Mutating a minibinder against recombination protein NinG

The target was recombination protein NinG from Comamonadaceae, possibly a single domain of it.

Target sequence: MSFRRTRCAHCKAKLAPERPSQIVHAECAEPYAIAKREKEERAQAKAARMAAKIEKAETRRLREQQKGLRELLAEAQTAFNEFIRLRDAGLPCICCGMPFEPMKPGGSMDAGHFRSRSTAPHLRFNEDNVFGQRKNCNRPGGTTYSKFRAGVLARIG

Starting binder: PRELFKELFKDSDKFLDFSKNIDKQIQLLERLIKIFKKRRNFLRFFREKGIRPNDFSLFNSEEYRELQQEVADLYSDFNFDDLDD

Modelled complex:
Amino acid sequence: MSFRRTRCAHCKAKLAPERPSQIVHAECAEPYAIAKREKEERAQAKAARMAAKIEKAETRRLREQQKGLRELLAEAQTAFNEFIRLRDAGLPCICCGMPFEPMKPGGSMDAGHFRSRSTAPHLRFNEDNVFGQRKNCNRPGGTTYSKFRAGVLARIG
Amino acid sequence: PRELFKELFKDSDKFLDFSKNIDKQIQLLERLIKIFKKRRNFLRFFREKGIRPNDFSLFNSEEYRELQQEVADLYSDFNFDDLDD
């Protein structure tokens, strides 16, 4: 059976194939290979550019969603802390046992975290991890793990 | 609640990548915000009336406990082996 390709894939002129696999004239083989490689290189470049555009758009979308998430985290934290301060109104500081001072700008009670939000983010909204705490106890070096733990055990323990 | 109580006293340094599961975190936080504001408003109402609840467990509805557990499970469902520690 003879192969019936009638035209060179490169120059489009008539072709009488000597083999079933022959798709170009002998003199067209090298320029055809070069053109095919260049076409493939252009297609790869186009695909890479399109993929880069898609990735950039996805990164921008995720960055915008992360900004919205941070705003929601702040709103949730504010509302949670307000609840904690109302829950613990009338109770002493979880750490030192001292009463809270009335009538300060911004209030006298912090919503203090036993396990910090940075080290235990899964506990940041856990009612058993957050308690009314004096500002002096809530600052760096203001309390110890042992003191806070003892207070928590005594209160919910 | 008991599992979360044990977690309170664990000495553990964990880091969670908050950029993962963003849509689920948004959904859960929106629900939490509504609950926190509702509970805050409820306590404000009692305080304004001079009434003090004797037991705050009344504000720990089954719905609220389930949501708290869902949030904890979400962060436990992050594969810590896949996160940069």
């Amino acid at each position: 059976m003879s192969f019936r390709r009638t035209r060179c894939a490169h120059c489009k002129a008539k072709l009488a194939p000597e083999r079933p696999s022959q798709i170009v004239h002998a003199e067209c083989a090298e320029p055809y290979a070069i053109a095919k490689r260049e076409k493939e290189e252009r297609a790869q470049a186009k695909a890479a550019r399109m993929a880069a555009k898609i990735e950039k758009a996805e990164t921008r979308r995720l960055r915008e969603q992360q900004k919205g998430l941070r705003e929601l985290l702040a709103e949730a934290q504010t509302a949670f802390n307000e609840f904690i301060r109302l829950r613990d109104a009338g109770l002493p500081c979880i750490c030192c046992g001292m009463p809270f001072e009335p009538m300060k700008p911004g209030g006298s009670m912090d919503a203090g975290h036993f396990r910090s939000r940075s080290t235990a983010p899964h506990l940041r909204f856990n009612e058993d991890n957050v308690f009314g705490q004096r500002k002096n106890c809530n600052r760096p070096g203001g309390t110890t793990y042992s003191k806070f733990r003892a207070g928590v055990l005594a209160r919910i323990g | 609640p008991r599992e979360l109580f044990k977690e309170l006293f664990k000495d553990s340094d964990k880091f969670l990548d908050f950029s993962k599961n963003i849509d689920k975190q948004i959904q859960l936080l929106e629900r939490l915000i509504k609950i926190f504001k509702k509970r805050r408003n409820f306590l404000r109402f009692f305080r304004e009336k001079g009434i003090r609840p004797n037991d705050f467990s009344l504000f720990n509805s089954e719905e609220y406990r389930e949501l708290q557990q869902e949030v904890a499970d979400l962060y436990s469902d992050f594969n810590f082996d896949d996160l940069d520690d």

All structures and binding changes described here came from a model's predictions for each variant, not from measurement.

1. The starting binder served as the first template, meaning the best design so far. Two of its loop residues were mutated, Lys14 to Glu and Phe18 to Tyr. Lys14 had grazed the target's Ser118, Thr119 and Pro121, and Phe18 had grazed Leu69. Predicted binding was weaker. Glu14 found no stable partner and Tyr18 only brushed the target's Gln66. Such marginal contacts did not reveal which mutation was responsible.

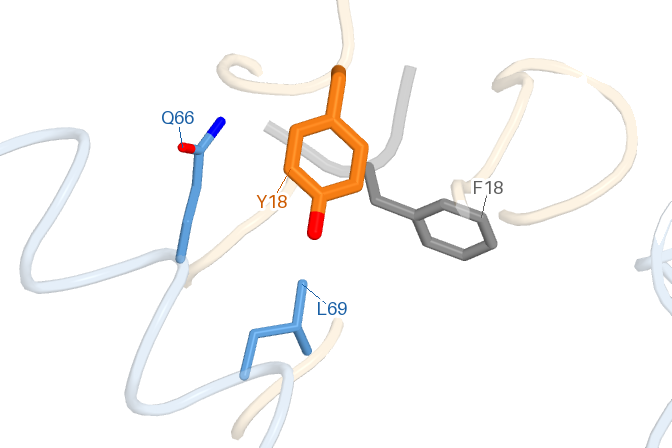
Phe18 to Tyr near Gln66 and Leu69, with the old binder overlaid on the new pose; old side chains are gray, new ones orange and target residues blue. These views use one predicted model apiece and draw its polar contacts as dashes; some don't hold up in repeat predictions, and the text doesn't count them.

2. In the binder's second helix, Leu32, which lay against the target's Phe125, was mutated to Phe. The result was a large predicted loss, and the model could not place the binder with confidence. Both side chains are hydrophobic, so the likely problem was shape: a rigid ring may not fit where the branched leucine did.

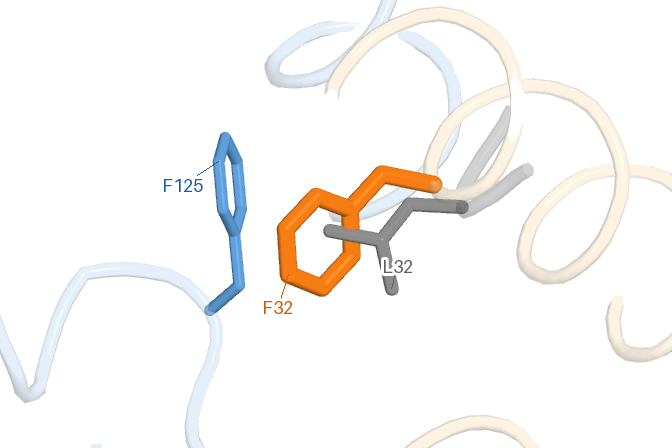
Leu32 to Phe, beside the target's Phe125.

3. This mutant combined Phe18 to Leu with Ile22 to Gln. Phe18 had only skimmed the target's Leu69, while Ile22, in the second helix, rested on Gln65. The pair was predicted to be harmless, with no real gain, and the template was retained. Leu18 settled against Leu69, Gln22 stayed on Gln65, and the binder's Lys37 added packing against the target's Glu75. This end of the interface seemed fairly tolerant, although opposing effects could have cancelled.

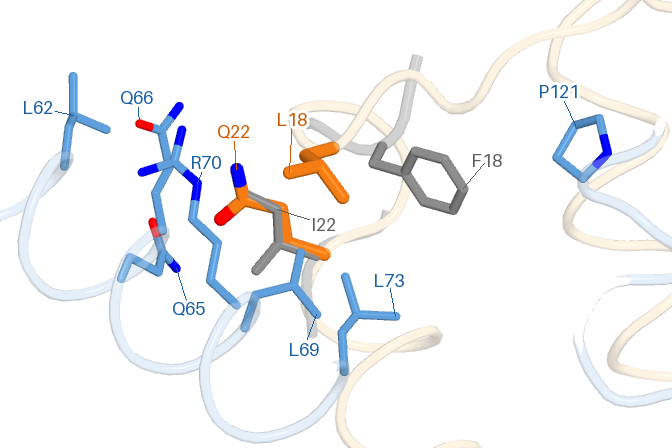
Phe18 to Leu and Ile22 to Gln, with target residues including Gln65, Gln66 and Leu69.

4. Two residues of the second helix were mutated, Gln25 to Arg and Leu32 to His. They had packed against the target's Leu69 and Phe125, respectively. Predicted affinity fell sharply, and no reliable binding mode emerged. Histidine, like phenylalanine before it, may have been a poor ring-shaped substitute for Leu32, but a new charge beside Leu69 could also have contributed.

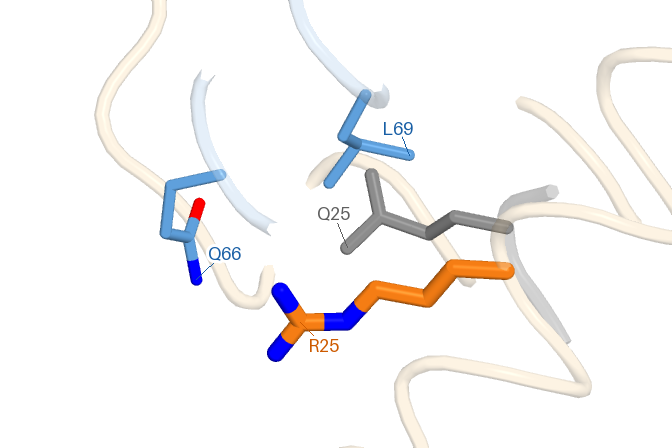
Gln25 to Arg, near the target's Gln66 and Leu69.

5. Arg47, at the far end of the second helix, leaned on the target's Leu86 and was mutated to Leu. This gave a predicted gain, and the mutant became the template. Leu47 kept the contact, while the binder's Arg40 and Arg44 stopped packing on Leu86 and its Ile22 left Gln65. A compact hydrocarbon side chain probably suited the exposed target leucine better than a long, charged one.

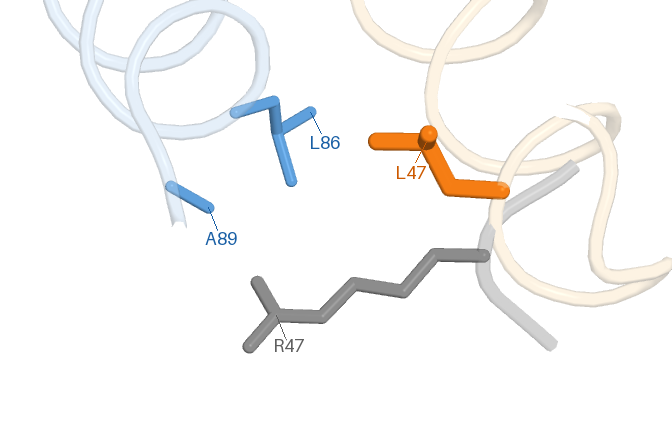
Arg47 to Leu, with the target's Leu86 and Ala89.

6. Glu7 to Asp, in the first helix, was paired with Leu47 back to Arg. Glu7 had hydrogen-bonded to the target's His122, packed against His122 and Leu123, and made a backbone hydrogen bond to Arg115; Leu47 sat on Leu86. The pair was predicted to impair binding. Arg47 still reached Leu86, but Asp7 held no lasting contact. The reversal presumably gave up the previous gain, and aspartate, one methylene shorter, may also have fallen short of His122.

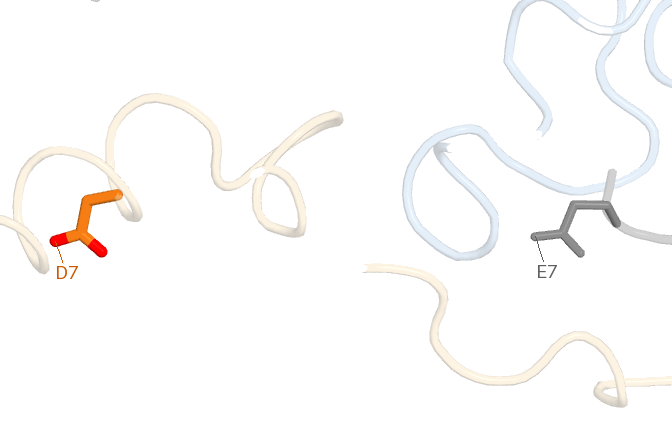
Glu7 to Asp, with the old binder overlaid on the new pose and no target residue near enough to draw.

7. Arg39, in the second helix, was mutated to Gln. It had stretched along the target's Phe83 and formed a salt bridge with Glu127. Predicted affinity fell. Gln39 still touched Phe83 but offered Glu127 only a neutral hydrogen bond, which suggested that the positive charge mattered. Packing also changed nearby: the binder's Arg40 replaced its Phe59 on Phe83, Arg44 returned to Leu86, and Tyr75 left the target's Pro121.

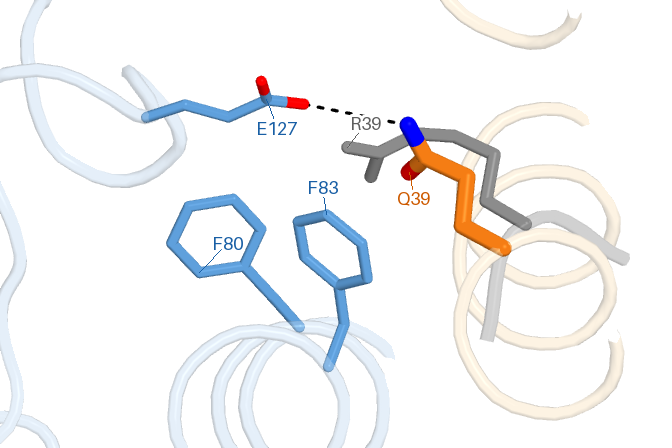
Arg39 to Gln, with the target's Phe80, Phe83 and Glu127.

8. The binder's Phe36 was mutated to Glu and its Phe80 to Trp. Phe36, in the second helix, had contacted the target's Ala76, Ala79, Phe80 and Phe125; the binder's Phe80, in the tail, had lain on Leu73 and Pro121. Predicted binding was stronger, and both mutations entered the template. The pose shifted, leaving Glu36 against the target's Ala79 and Phe80, and Trp80 against Leu73 and Arg124. The binder's Leu32 gained Ala76 and Ile22 regained Gln65, while Tyr64 lost its hydrogen bond to Glu127. The broad indole may have suited a site with both a leucine and an arginine, and removing the ring at 36 may have let the helix reseat, but neither mutation was tested alone.

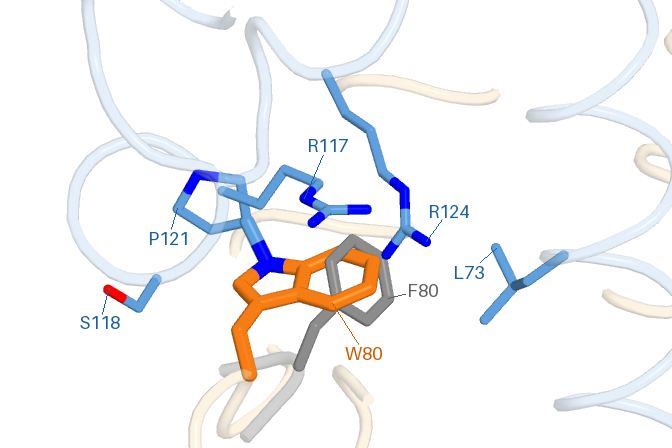
The binder's Phe80 to Trp, among the target's Leu73, Arg117, Pro121 and Arg124.

9. Next came Phe15 to Tyr and Pro53 to Gly, at binder loop positions with no consistent target contact. Together they were predicted to be very harmful. In a shifted pose, Tyr15 met the target's Pro121 and Gly53 grazed Arg87. The first helix gained contacts, but the binder's Arg52 and Phe56 lost their hold on Arg87, and Gln68 lost its hydrogen bond to the Phe125 backbone. Exchanging rigid proline for flexible glycine may have loosened that loop, though Tyr15 could equally have drawn the binder out of position.

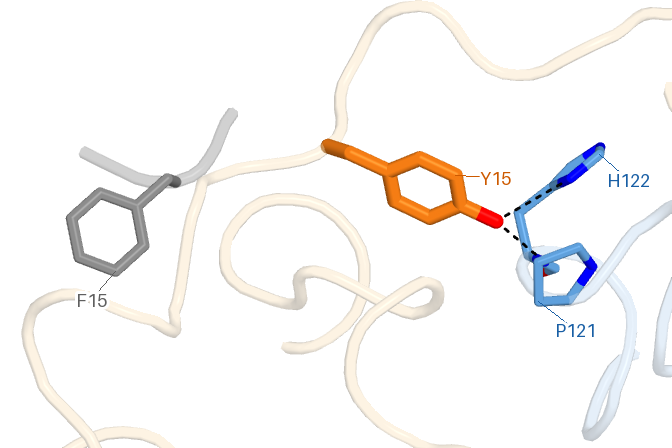
Phe15 to Tyr near the target's Pro121 and His122, with the old binder overlaid on the new pose.

10. This mutant carried Glu30 to Asp in the second helix and Leu83 to Arg in the tail. Glu30 had packed on the target's Leu72, and Leu83 on Arg70. Predicted binding was much weaker. The pose moved, Asp30 scarcely reached Leu72, and Arg83 hydrogen-bonded to the backbone of the target's Ser118. Despite new first-helix contacts, the binder lost packing on Leu69 and Glu75 and a hydrogen bond to Arg87. Repulsion from Arg70 may have redirected the tail, and the shorter Asp30 may have added to the cost.

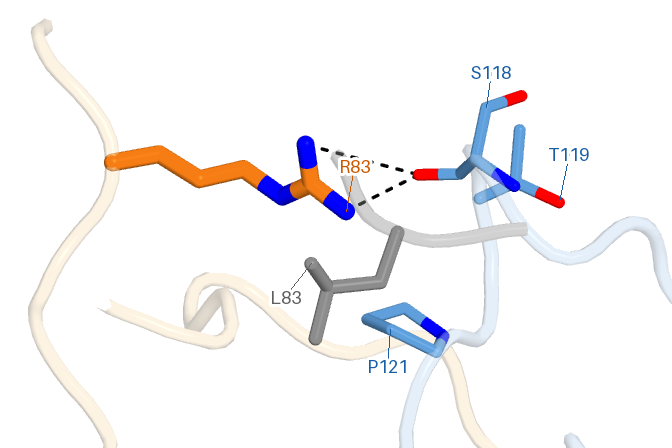
Leu83 to Arg near the target's Ser118, Thr119 and Pro121, with the old binder overlaid on the new pose.

11. The binder's Phe56, a loop residue lying on the target's Arg87, was mutated to His, and Ala72, a third-helix residue against His122, to Gln. Predicted affinity dropped steeply. Neither new side chain kept a stable contact in the altered pose, and the binder's Gln25 came off Leu69. Histidine probably offered arginine a poorer surface than phenylalanine did, and glutamine may have been too large for the space at His122; their shares could not be separated.

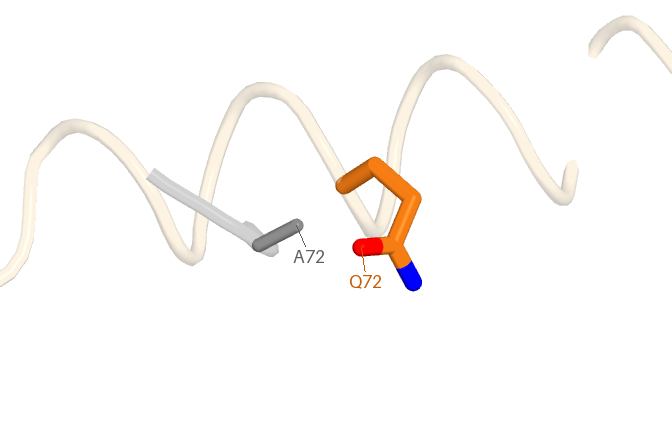
Ala72 to Gln, with the old binder overlaid on the new pose and no target residue within drawing range.

12. Two acidic binder residues were mutated, Glu36 to Gln and Asp84 to Glu. Glu36 had rested on the target's Ala79 and Phe80, while Asp84, in the tail, formed salt bridges with Arg117 and Arg124. There was a predicted loss. Gln36 kept the same packing, but Glu84 lost both bridges and merely brushed Arg70. The binder's Leu32 also left Ala76, and Asp23 gained a hydrogen bond to Gln65. The missing bridges were the likelier cause, hinting that length mattered as well as charge at 84.

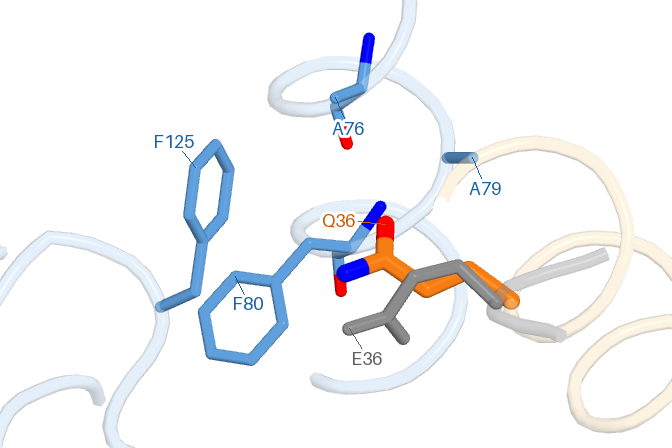
Glu36 to Gln, with the target's Ala76, Ala79, Phe80 and Phe125.

13. Arg39 to Ile was combined with Tyr75 to Phe. Arg39 had engaged the target's Phe83 and Glu127, and Tyr75, in the third helix, had packed on Leu73 and Pro121. The mutant was predicted to impair binding severely, and its placement was uncertain. Isoleucine can offer Glu127 neither a charge nor a hydrogen bond, which fitted the earlier result with glutamine. Any cost of removing the tyrosine hydroxyl remained unknown.

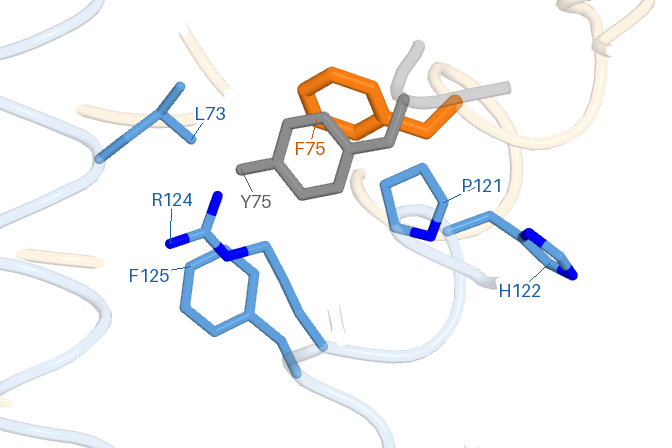
Tyr75 to Phe, with target residues including Leu73, Pro121 and His122.

14. In the binder's loops, Phe15 was mutated to Met and Arg52 to Glu. Phe15 had no regular partner, whereas Arg52 hydrogen-bonded to the backbone of the target's Arg87 and Ala89. A large predicted loss followed. The pose shifted, Met15 touched the target's Leu62, Glu52 held nothing, and the binder's Phe56 left Arg87. Glutamate cannot donate hydrogen bonds to backbone carbonyls as arginine does, which was a plausible cause. However, both mutants that replaced Phe15 shifted and fared badly, so that residue may also have mattered.

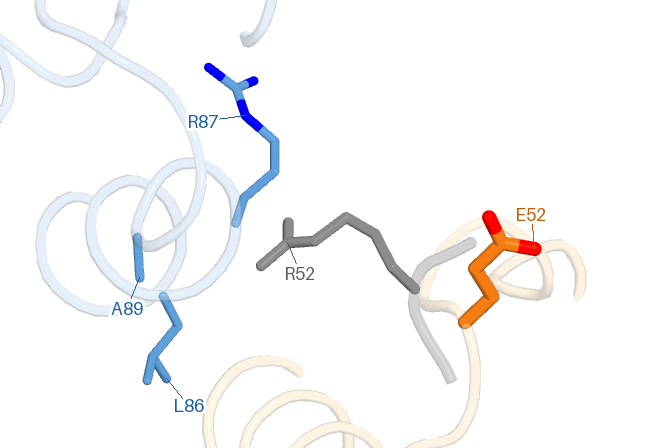
Arg52 to Glu, by the target's Leu86, Arg87 and Ala89.

15. Arg40, a second-helix residue that packed against the target's Glu82 and formed a salt bridge with it, was mutated to Thr. Predicted binding was essentially unchanged, and the template stayed. Thr40 touched Glu82 and Phe83, and small contacts were traded elsewhere. The binder's Arg44, one helical turn along, took over the salt bridge, which probably explained why Arg40 could be spared.

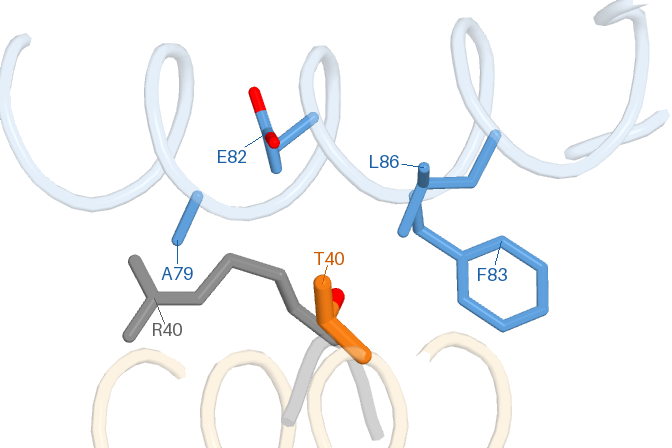
Arg40 to Thr, with the target's Ala79, Glu82, Phe83 and Leu86.

16. This mutant joined Arg44 to Lys with Asn54 to Tyr. Arg44 had only lightly touched the target's Glu82 and Leu86, and Asn54, in the following loop, had no persistent contact. The pair was predicted to be helpful and was carried into the template. The pose shifted, Lys44 packed on Leu86, and the binder's Trp80 gained a hydrogen bond to the backbone of the target's Pro121. Lysine's slimmer chain may have fitted better against Leu86. Tyr54 had no regular target partner, though an indirect effect could not be excluded.

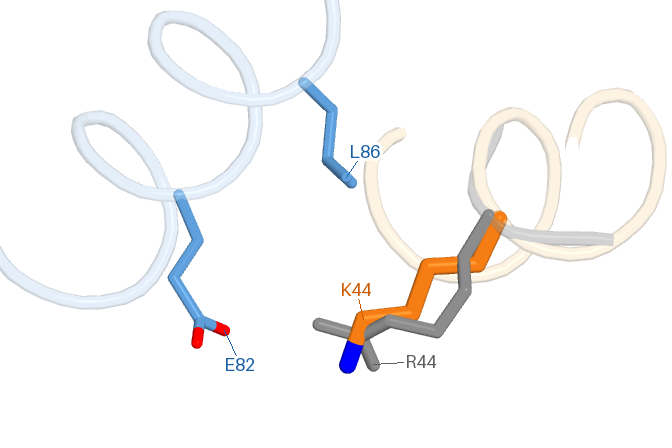
Arg44 to Lys, with the target's Glu82 and Leu86.

17. In the binder's tail, Ser76 was mutated to Asn and Asp85 to Glu. Ser76 had grazed the target's Pro121 and His122, and Asp85 had grazed Arg70. Predicted affinity fell substantially. The pose shifted and neither new residue kept a contact. The binder's Pro53 and Tyr54 replaced Arg52 and Phe56 at the target's Arg87, and Phe59 left Phe83. The mutated residues' faint original contacts did not explain so large an effect.

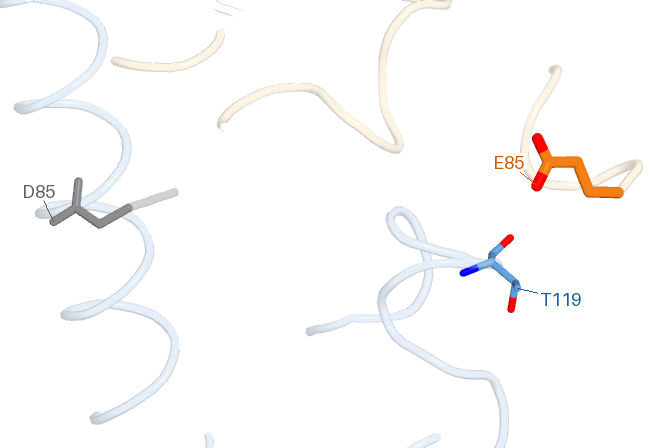
Asp85 to Glu near the target's Thr119, with the old binder overlaid on the new pose.

The best design was mutant 16, which carried Phe36 to Glu, Arg44 to Lys, Arg47 to Leu, Asn54 to Tyr and Phe80 to Trp. Its predicted binding was much stronger than the starting binder's, and its interface was modelled with confidence.

Final binder: PRELFKELFKDSDKFLDFSKNIDKQIQLLERLIKIEKKRRNFLKFFLEKGIRPYDFSLFNSEEYRELQQEVADLYSDFNWDDLDD

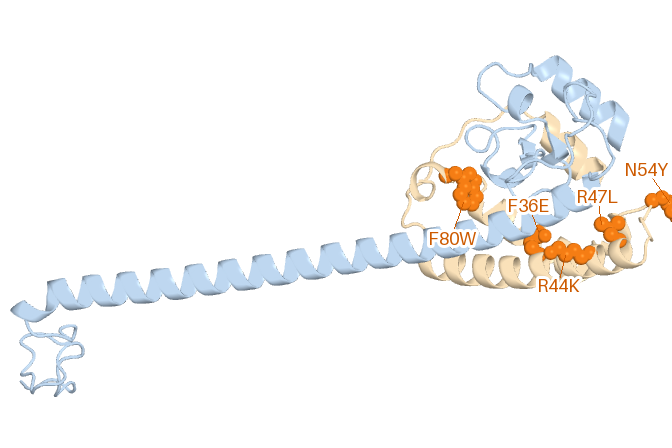
The final complex, with the target in pale blue, the binder in pale orange and the side chains that differ from the start as orange spheres.

The predictions favored a binder whose second helix laid aliphatic side chains along the target: Ile22, Ile26, Leu29 and Ile33 over the stretch from Leu69 to Ala76, Leu32 on Phe125, and Leu43 and Leu47 on Leu86. The binder's Phe5, Leu8 and Phe9 covered a further patch including the target's Phe114, Asn129, Leu153 and Ile156, though they were never varied. Among single mutations, the clearest preferences were leucine over phenylalanine at 32, leucine over arginine at 47, and arginine over glutamine at 39, facing the target's Glu127. Position 40 was more forgiving with Arg44 nearby.

Paired mutations gave less certain support for Glu36 with Trp80, and Lys44 with Tyr54. They also favored keeping the binder's Arg52 and Phe56 at the target's Arg87, Glu7 and a small residue at 72 against His122, Leu83 on Arg70, and Asp84 between Arg117 and Arg124. The changes to avoid, by these predictions, were rings at 32, loss of the positive charge at 39 and, more tentatively, a negative charge at 52 or a positive one at 83. Swaps between aspartate and glutamate, and changes to loop residues that seemed idle, could not be assumed to be safe.